The target is a bacterial ferrous iron transporter FeoA-like domain-containing protein.

Target sequence: MRPLSMVPSGTEVVIVEIRGGWRSAKRLQDMGLLPGVRLRVINNMGRAPILIELNNSKLAIGRGLAQKVIVR

Starting nanobody, numbered sequentially along the chain: EVQLVESGGGLVQAGGSLRLSCAASGSTENTLVQRWYRQAPGKQRELVASITRSGRTYYVDSVKGRFTISRDNAENTLYLQMNSLKPEDTAVYYCWDLTDNGRITEYWGQGTQVTVSS

Predicted starting complex, target first:
Amino acid sequence: MRPLSMVPSGTEVVIVEIRGGWRSAKRLQDMGLLPGVRLRVINNMGRAPILIELNNSKLAIGRGLAQKVIVR
Amino acid sequence: EVQLVESGGGLVQAGGSLRLSCAASGSTENTLVQRWYRQAPGKQRELVASITRSGRTYYVDSVKGRFTISRDNAENTLYLQMNSLKPEDTAVYYCWDLTDNGRITEYWGQGTQVTVSS
């Protein structure tokens, strides 16, 4: 298990836990990022936001928030 | 391999309560996430609540404050306490388990009918 912020580009993962406070969990939930959700990391390079694919849609997630998303 | 069996459904008047149970058997030690779903007649199956291995819970807005998901690890049983039931809660309720058995695998129960009369 590892933070989403450490997942290489091109990797498919499943969210297994959210770490952090209620506000972070709510922000993630509003983006559709919940435990049990599958996603693919499109681009994870440098200090830029992480680009992911979720339900055929692309979205960017900041690294601070991505560190709170635990995947497998 | 995981097998899930729901129970506790039935007919209840609006404002009433029910507690659903989902007994899990088989290789349950690698369970990552558990959920309750429901499907009303003519509608698509929808998420109701989720619980993680660490016990963090999530609810859809329509049930928040009325339903409580919980787990008894010693009994390998997932629960849904449903309070302040409304006719729109009428559905078949399914438990769901996400497990890592070398591959991430979803398991579904057979469902239990909940009917809420006015």
């Amino acid at each position: 298990m590892r933070p989403l912020s450490m997942v290489p580009s091109g990797t498919e993962v499943v969210i297994v836990e959210i770490r952090g406070g209620w506000r972070s969990a709510k922000r993630l939930q509003d983006m559709g990022l919940l435990p049990g959700v599958r996603l693919r990391v499109i681009n994870n390079m440098g200090r830029a936001p992480i680009l992911i694919e979720l339900n055929n849609s692309k979205l960017a997630i900041g690294r601070g928030l991505a560190q709170k998303v635990i995947v497998r | 391999e995981v097998q899930l069996v729901e129970s506790g459904g039935g007919l209840v008047q609006a404002g009433g309560s029910l507690r659903l149970s989902c007994a899990a058997s088989g290789s349950t030690e690698n369970t990552l996430v558990q959920r309750w779903y429901r499907q009303a007649p003519g509608k698509q199956r929808e998420l109701v609540a989720s619980i993680t291995r660490s016990g963090r819970t999530y609810y859809v807005d329509s049930v928040k404050g009325r339903f409580t998901i919980s787990r008894d690890n010693a009994e390998n049983t997932l629960y849904l306490q449903m309070n302040s039931l409304k006719p729109e809660d009428t559905a078949v309720y399914y438990c769901w388990d996400l497990t890592d058995n070398g591959r991430i695998t979803e398991y579904w129960g057979q469902g239990t009918q909940v009917t809420v009369s006015s």

All structures and binding outcomes described here were computed, not measured.

## Mutant 1: Y58R

Tyr58, in the binder's CDR2, rested against Leu34 and Pro35 in a loop of the target. With arginine there, the mutant ranked far lower than the starting design, which was kept. No reliable binding geometry emerged. A flat ring suits leucine and proline, and a flexible, charged side chain probably could not stand in for it.

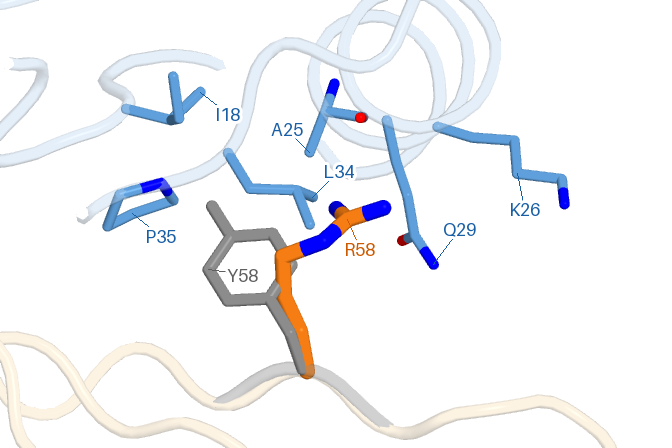
Y58R overlaid on the earlier pose, with the old side chain gray, the new one orange, and target residues, including Leu34 and Pro35, blue. The close-ups each come from a single predicted structure, whose polar contacts are dashed; the text goes by what most predictions agree on, which may be fewer bonds.

## Mutant 2: R35K and I104V

The binder's Arg35, in CDR1, hydrogen-bonded to the backbone of target Pro35 and lay against Gly36. Ile104, in CDR3, touched the target's Val14 and Arg38. Computed binding went up when both were changed, making this the best design so far.

Lys35 kept the hydrogen bond without touching Gly36. Val104 met Val14 and Arg72, and its backbone hydrogen-bonded to Arg38. Smaller side chains may have let the surfaces settle together, but this mutant alone could not apportion the credit.

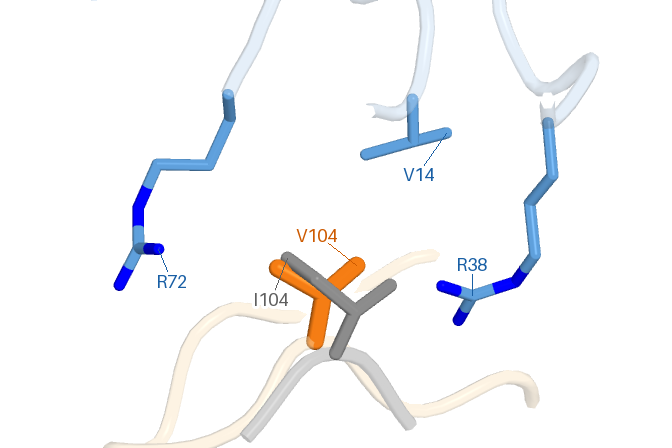
I104V beside the target's Val14, Arg38 and Arg72.

## Mutant 3: N101T

Asn101, in CDR3, had no lasting contact with the target. The threonine mutant ranked about level with the best design so far and was not kept. Thr101 also stayed clear of the target. Nearby, the binder's Asp100 gained packing against target Arg72 and the Gly102 backbone hydrogen-bonded to it, so extra contacts did not guarantee a higher rank.

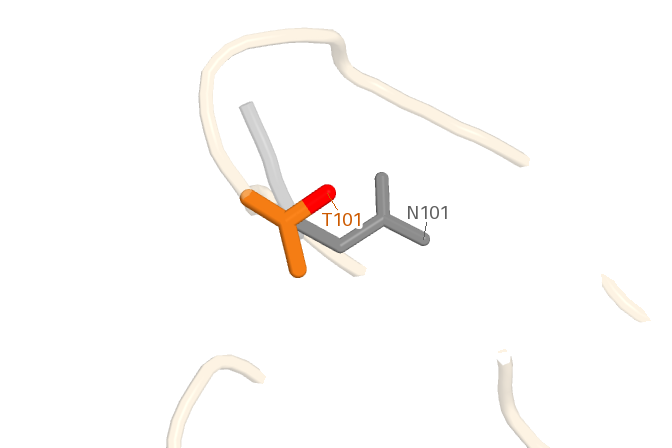
N101T, with no target residue close enough to be drawn.

## Mutant 4: E106T

Glu106, also in CDR3, did not consistently touch the target. Computed binding was essentially unchanged with threonine, and glutamate stayed. Thr106 found no regular partner either, which suggested that the interface depended little on this side chain.

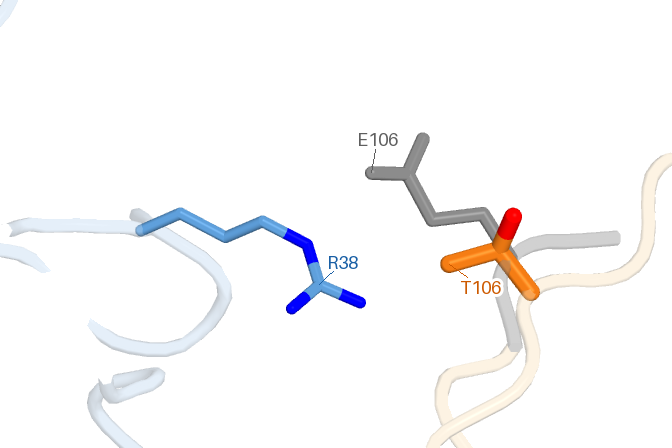
E106T near the target's Arg38.

## Mutant 5: Y58F

By this stage, the binder's Tyr58 lay against target Ile18 as well as Leu34 and Pro35. The phenylalanine mutant was expected to be a stronger binder and became the best design so far.

Phe58 kept the same partners, and the backbone of neighbouring Tyr59 gained a hydrogen bond to Gln29 in a target helix. Phenylalanine is tyrosine without the hydroxyl, a group that is costly to bury unpaired. This patch appeared to favor a purely nonpolar ring, consistent with the earlier arginine result.

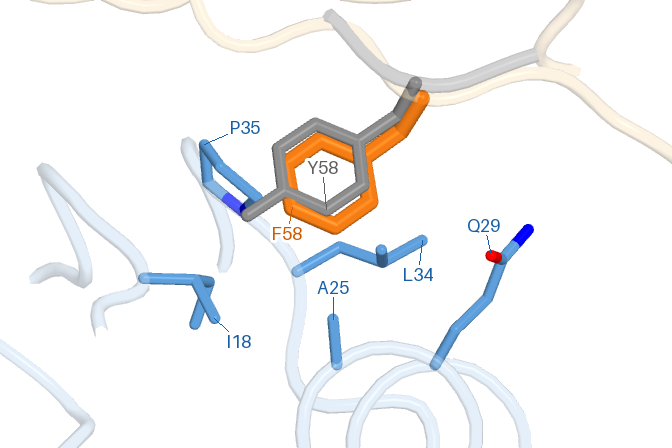
Y58F among the target's Ile18, Gln29, Leu34 and Pro35.

## Mutant 6: K35R

The binder's Lys35 donated a hydrogen bond to the backbone of target Pro35. Restoring the original arginine lowered computed binding, so lysine was retained.

Arg35 made the same bond and regained its contact with Gly36, so the contacts alone did not explain the drop. Its broader tip may have fitted less easily. This reversal isolated position 35 and suggested that lysine had contributed to the gain in mutant 2.

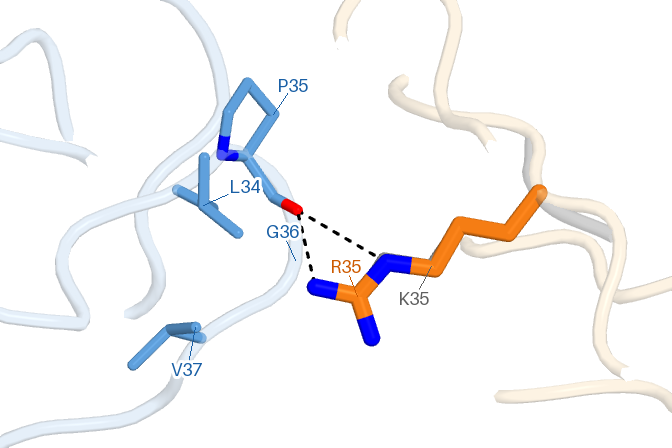
K35R beside the target's Pro35 and Gly36.

## Mutant 7: L32F and F58K

Leu32, in CDR1, touched Val16 on a target strand, while Phe58 covered the target's Ile18, Leu34 and Pro35. The double mutant ranked far lower and was dropped. Its position on the target could not be modelled with confidence. Lys58 brought charge to a nonpolar patch, as arginine had, but the bulkier Phe32 could also have been responsible.

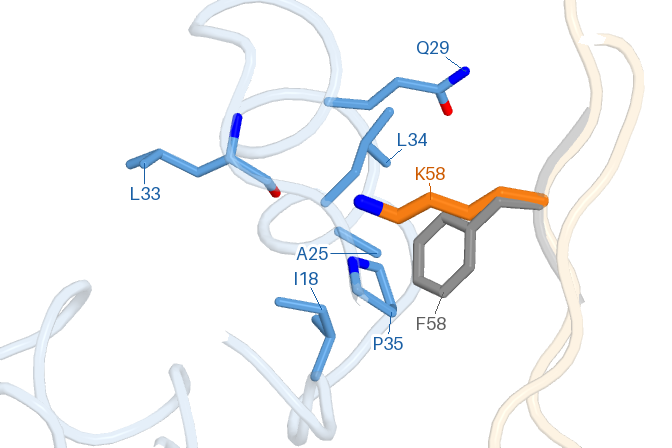
F58K overlaid on the earlier pose, near the target's Ile18, Leu34 and Pro35.

## Mutant 8: L32M

Here Leu32, the binder's contact with target Val16, was changed alone, to methionine. Computed binding barely moved, and leucine stayed. Met32 kept Val16 and also reached the target's Met1 and Arg72, while the binder's Asp100 gained packing against Arg72. A flexible nonpolar chain seemed able to do leucine's job, though its longer reach brought no advantage.

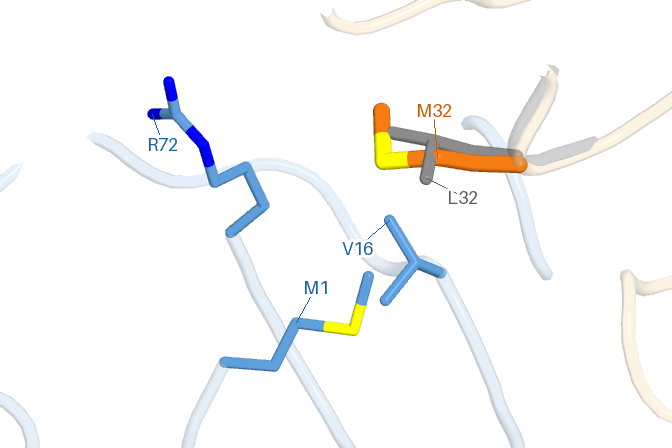
L32M with the target's Met1, Val16 and Arg72.

## Mutant 9: L32I

Isoleucine, an isomer of leucine, next replaced Leu32 opposite target Val16. This mutant was expected to be a weaker binder and was set aside.

Ile32 still touched Val16, and Asp100 gained packing against target Arg72, but the binder's Leu98 lost contact with target Val14. Isoleucine branches closer to the backbone than leucine or methionine, which may have shifted how the binder's loops sat.

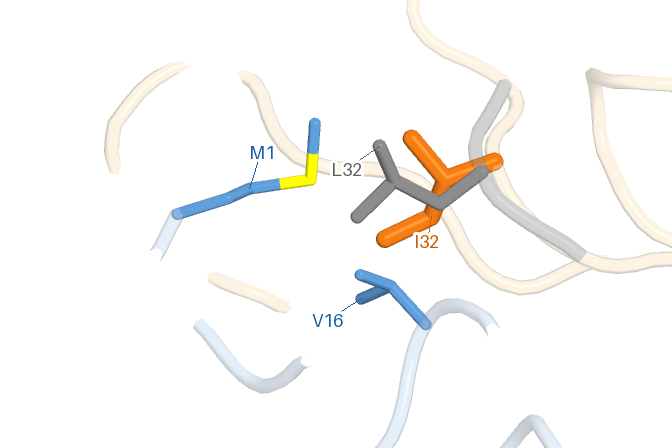
L32I near the target's Met1 and Val16.

## Mutant 10: V33I

Val33, in CDR1, nestled against the target's Val16 and Pro35. Isoleucine added just one carbon, yet computed binding fell sharply, and valine was kept. Ile33 had the same partners, so the contacts offered no explanation. One plausible reading was that valine already filled the available space.

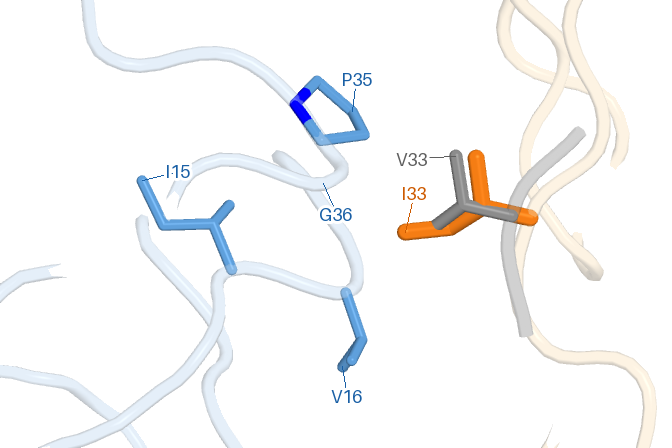
V33I beside the target's Val16, Pro35 and Gly36.

## Mutant 11: Y59E

Tyr59, in CDR2, hydrogen-bonded to target Gln29 through its backbone. With glutamate, the mutant ranked lower than the best design so far and was discarded. Glu59 had no persistent contact with the target. Since glutamate has the same backbone groups, the effect was probably indirect: the tyrosine side chain may have helped hold this segment in position.

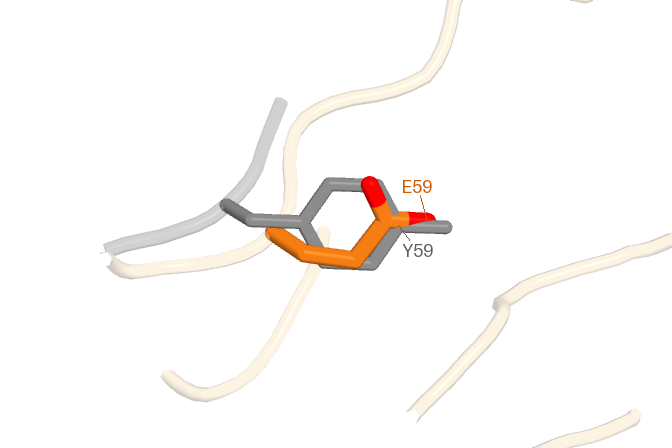
Y59E, with no target residue near enough to appear.

## Mutant 12: D100S

Asp100, in CDR3, formed a salt bridge with the target's Arg72. The serine mutant was expected to be a much weaker binder, so aspartate remained. No dependable arrangement of the complex was found. Serine is small and polar but lacks a negative charge, which pointed to the charge pair as an anchor for CDR3.

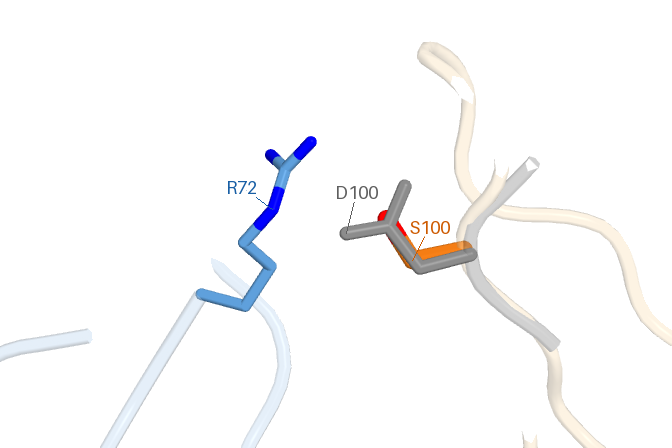
D100S overlaid on the earlier pose, opposite the target's Arg72.

## Mutant 13: L98D and D100Y

In CDR3, Leu98 leaned on target Val14 and Asp100 paired with target Arg72. Computed binding dropped steeply with the two mutations, and neither was carried forward. The binding geometry became uncertain. Asp98 put a charge where a nonpolar contact had been, and Tyr100 removed the salt bridge. Either could have done the harm, and an acid two positions away evidently did not compensate.

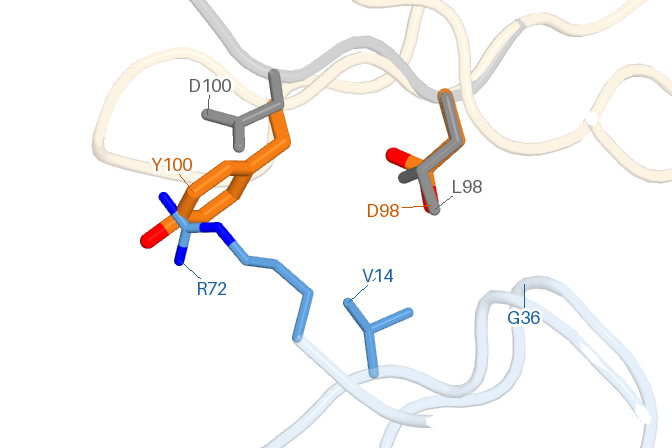
L98D and D100Y overlaid on the earlier pose, near the target's Val14, Gly36 and Arg72.

## Mutant 14: V33E and T52V

The binder's Val33 touched target Val16 and Pro35. Thr52, in CDR2, hydrogen-bonded to target Glu17 and lay against both it and Pro35. Changed together, they gave a mutant that ranked far lower and was not kept.

The model settled on no trustworthy placement. Glu33 probably brought charge into a snug nonpolar site, while Val52 kept threonine's shape but lacked its hydroxyl. Their separate effects remained unknown.

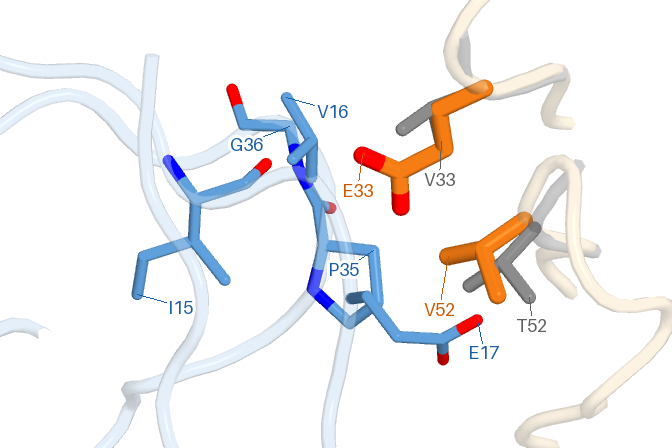
V33E and T52V overlaid on the earlier pose, near the target's Val16, Glu17 and Pro35.

## Mutant 15: L32F

Phenylalanine again replaced Leu32, the binder's partner for target Val16, this time as the only mutation. Computed binding went down by a large margin, and leucine stayed.

Phe32 touched target Arg72 instead of Val16. The binder's Leu98 also lost Val14, and Val104 lost Arg72. The rigid ring seemed to fit poorly and disturb CDR3. Because L32F was so costly alone, mutant 7 could not be taken as proof against Lys58.

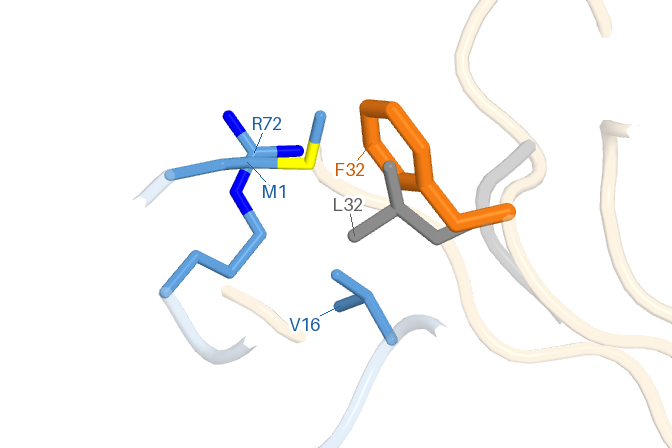
L32F with the target's Met1, Val16 and Arg72.

## Mutant 16: W96M and D100R

Trp96, in CDR3, lay over target Gly36, and Asp100 held the salt bridge to target Arg72. The mutant carrying both changes was expected to be a far weaker binder and was dropped. It had no well-defined docking position. Arg100 would have faced another positive charge, and methionine lacked tryptophan's broad, flat surface, but neither effect was isolated.

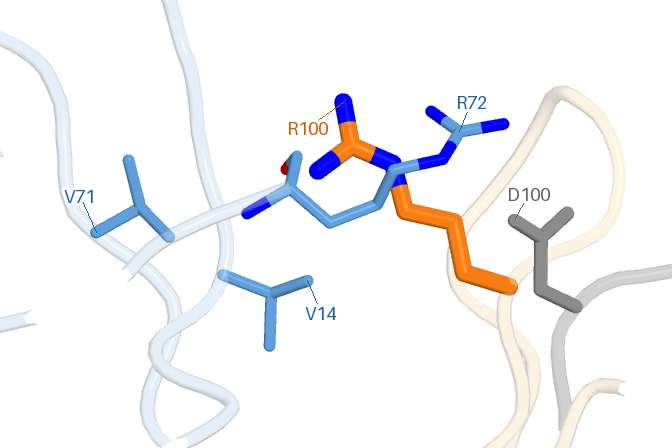
D100R overlaid on the earlier pose, near the target's Val14, Val71 and Arg72.

## Mutant 17: K35L and D100R

The binder's Lys35 bonded to the backbone of target Pro35, and Asp100 was the charge partner of target Arg72. This pair of mutations ranked far below the best design so far, which stood. The predicted placement was again unreliable. Leucine's side chain cannot donate a hydrogen bond, but losing Asp100 might have been enough, as it had been with serine.

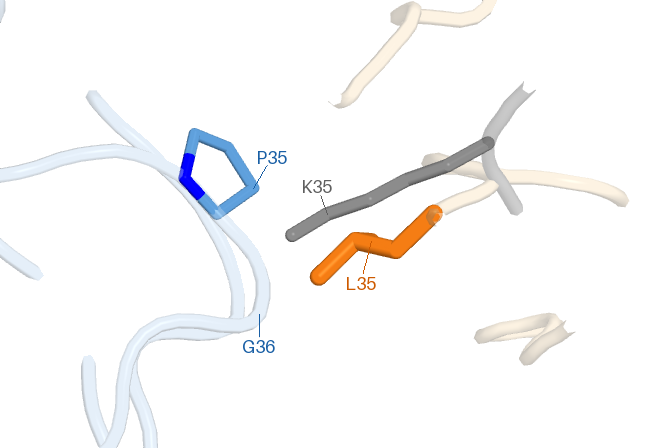
K35L beside the target's Pro35 and Gly36.

## Mutant 18: S50T

Ser50, in CDR2, made no sustained contact with the target. Threonine raised computed binding, and the mutant became the best design so far. Thr50 reached target Pro35, already bordered by the binder's Val33, Thr52 and Phe58. Its added methyl group probably filled a small gap beside the proline ring while the hydroxyl was preserved.

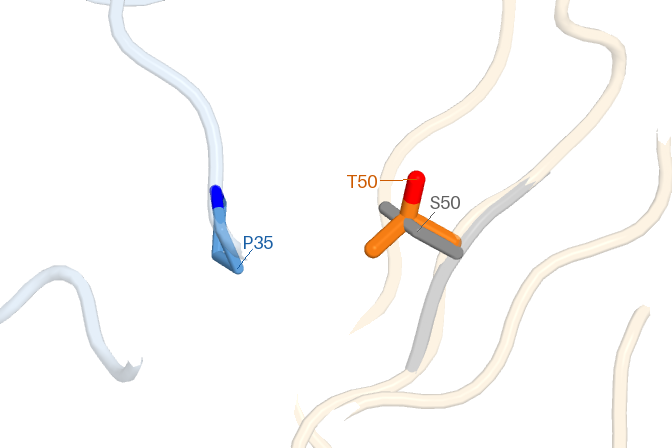
S50T next to the target's Pro35.

## Mutant 19: E29S

Glu29, in the binder's CDR1, had no regular partner on the target. The serine mutant ranked about the same and was not adopted. Ser29 likewise stayed out of the interface, which probably explained why removing the charge mattered so little.

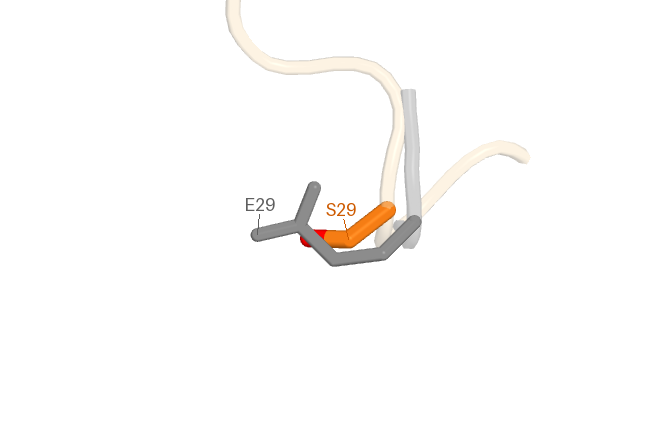
E29S, with no target residue within drawing range.

## The final design

The best design overall was mutant 18, carrying R35K, S50T, Y58F and I104V. It ranked far higher than the starting nanobody, and its interface was predicted with confidence.

Final sequence: EVQLVESGGGLVQAGGSLRLSCAASGSTENTLVQKWYRQAPGKQRELVATITRSGRTFYVDSVKGRFTISRDNAENTLYLQMNSLKPEDTAVYYCWDLTDNGRVTEYWGQGTQVTVSS

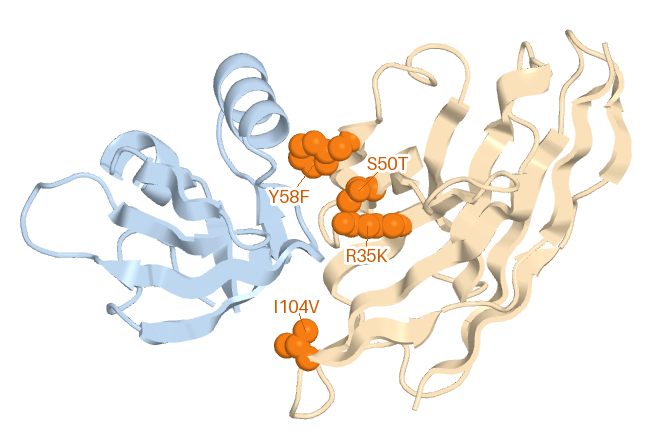
The final complex, with the target pale blue, the binder pale orange and the side chains that differ from the start as orange spheres.

## What the target wants from a binder

The predictions favored a close nonpolar fit around the target's Pro35. On the binder, that meant phenylalanine at 58 covering Ile18, Leu34 and Pro35, threonine at 50, and valine at 33. Lysine at 35 was preferred to arginine for bonding to the proline's backbone. Against target Val16, position 32 favored leucine or methionine.

In CDR3, the predictions favored aspartate at 100 opposite target Arg72, since every mutant lacking it ranked far lower. Trp96 covered target Gly36, and Leu98 and Val104 met Val14, although none of these was tested alone. Glu106 formed a salt bridge with target Arg38 in the final model, but had earlier been replaceable.

CDR2 supplied further hydrogen bonds, from Thr52 and Ser54 to target Glu17, from Arg56 to the backbone of Ile18 and Gly20, and from the Tyr59 backbone to Gln29. Of these, only position 59 was varied alone, and tyrosine was favored over glutamate.

The changes to avoid, according to the predictions, were a positive charge at 58, extra bulk at 33, isoleucine or phenylalanine at 32, and loss of the acid at 100. Binder positions 29, 101 and 106 tolerated the small polar residues tried. Computed binding gained most from subtle adjustments that preserved the polar anchors and refined the fit.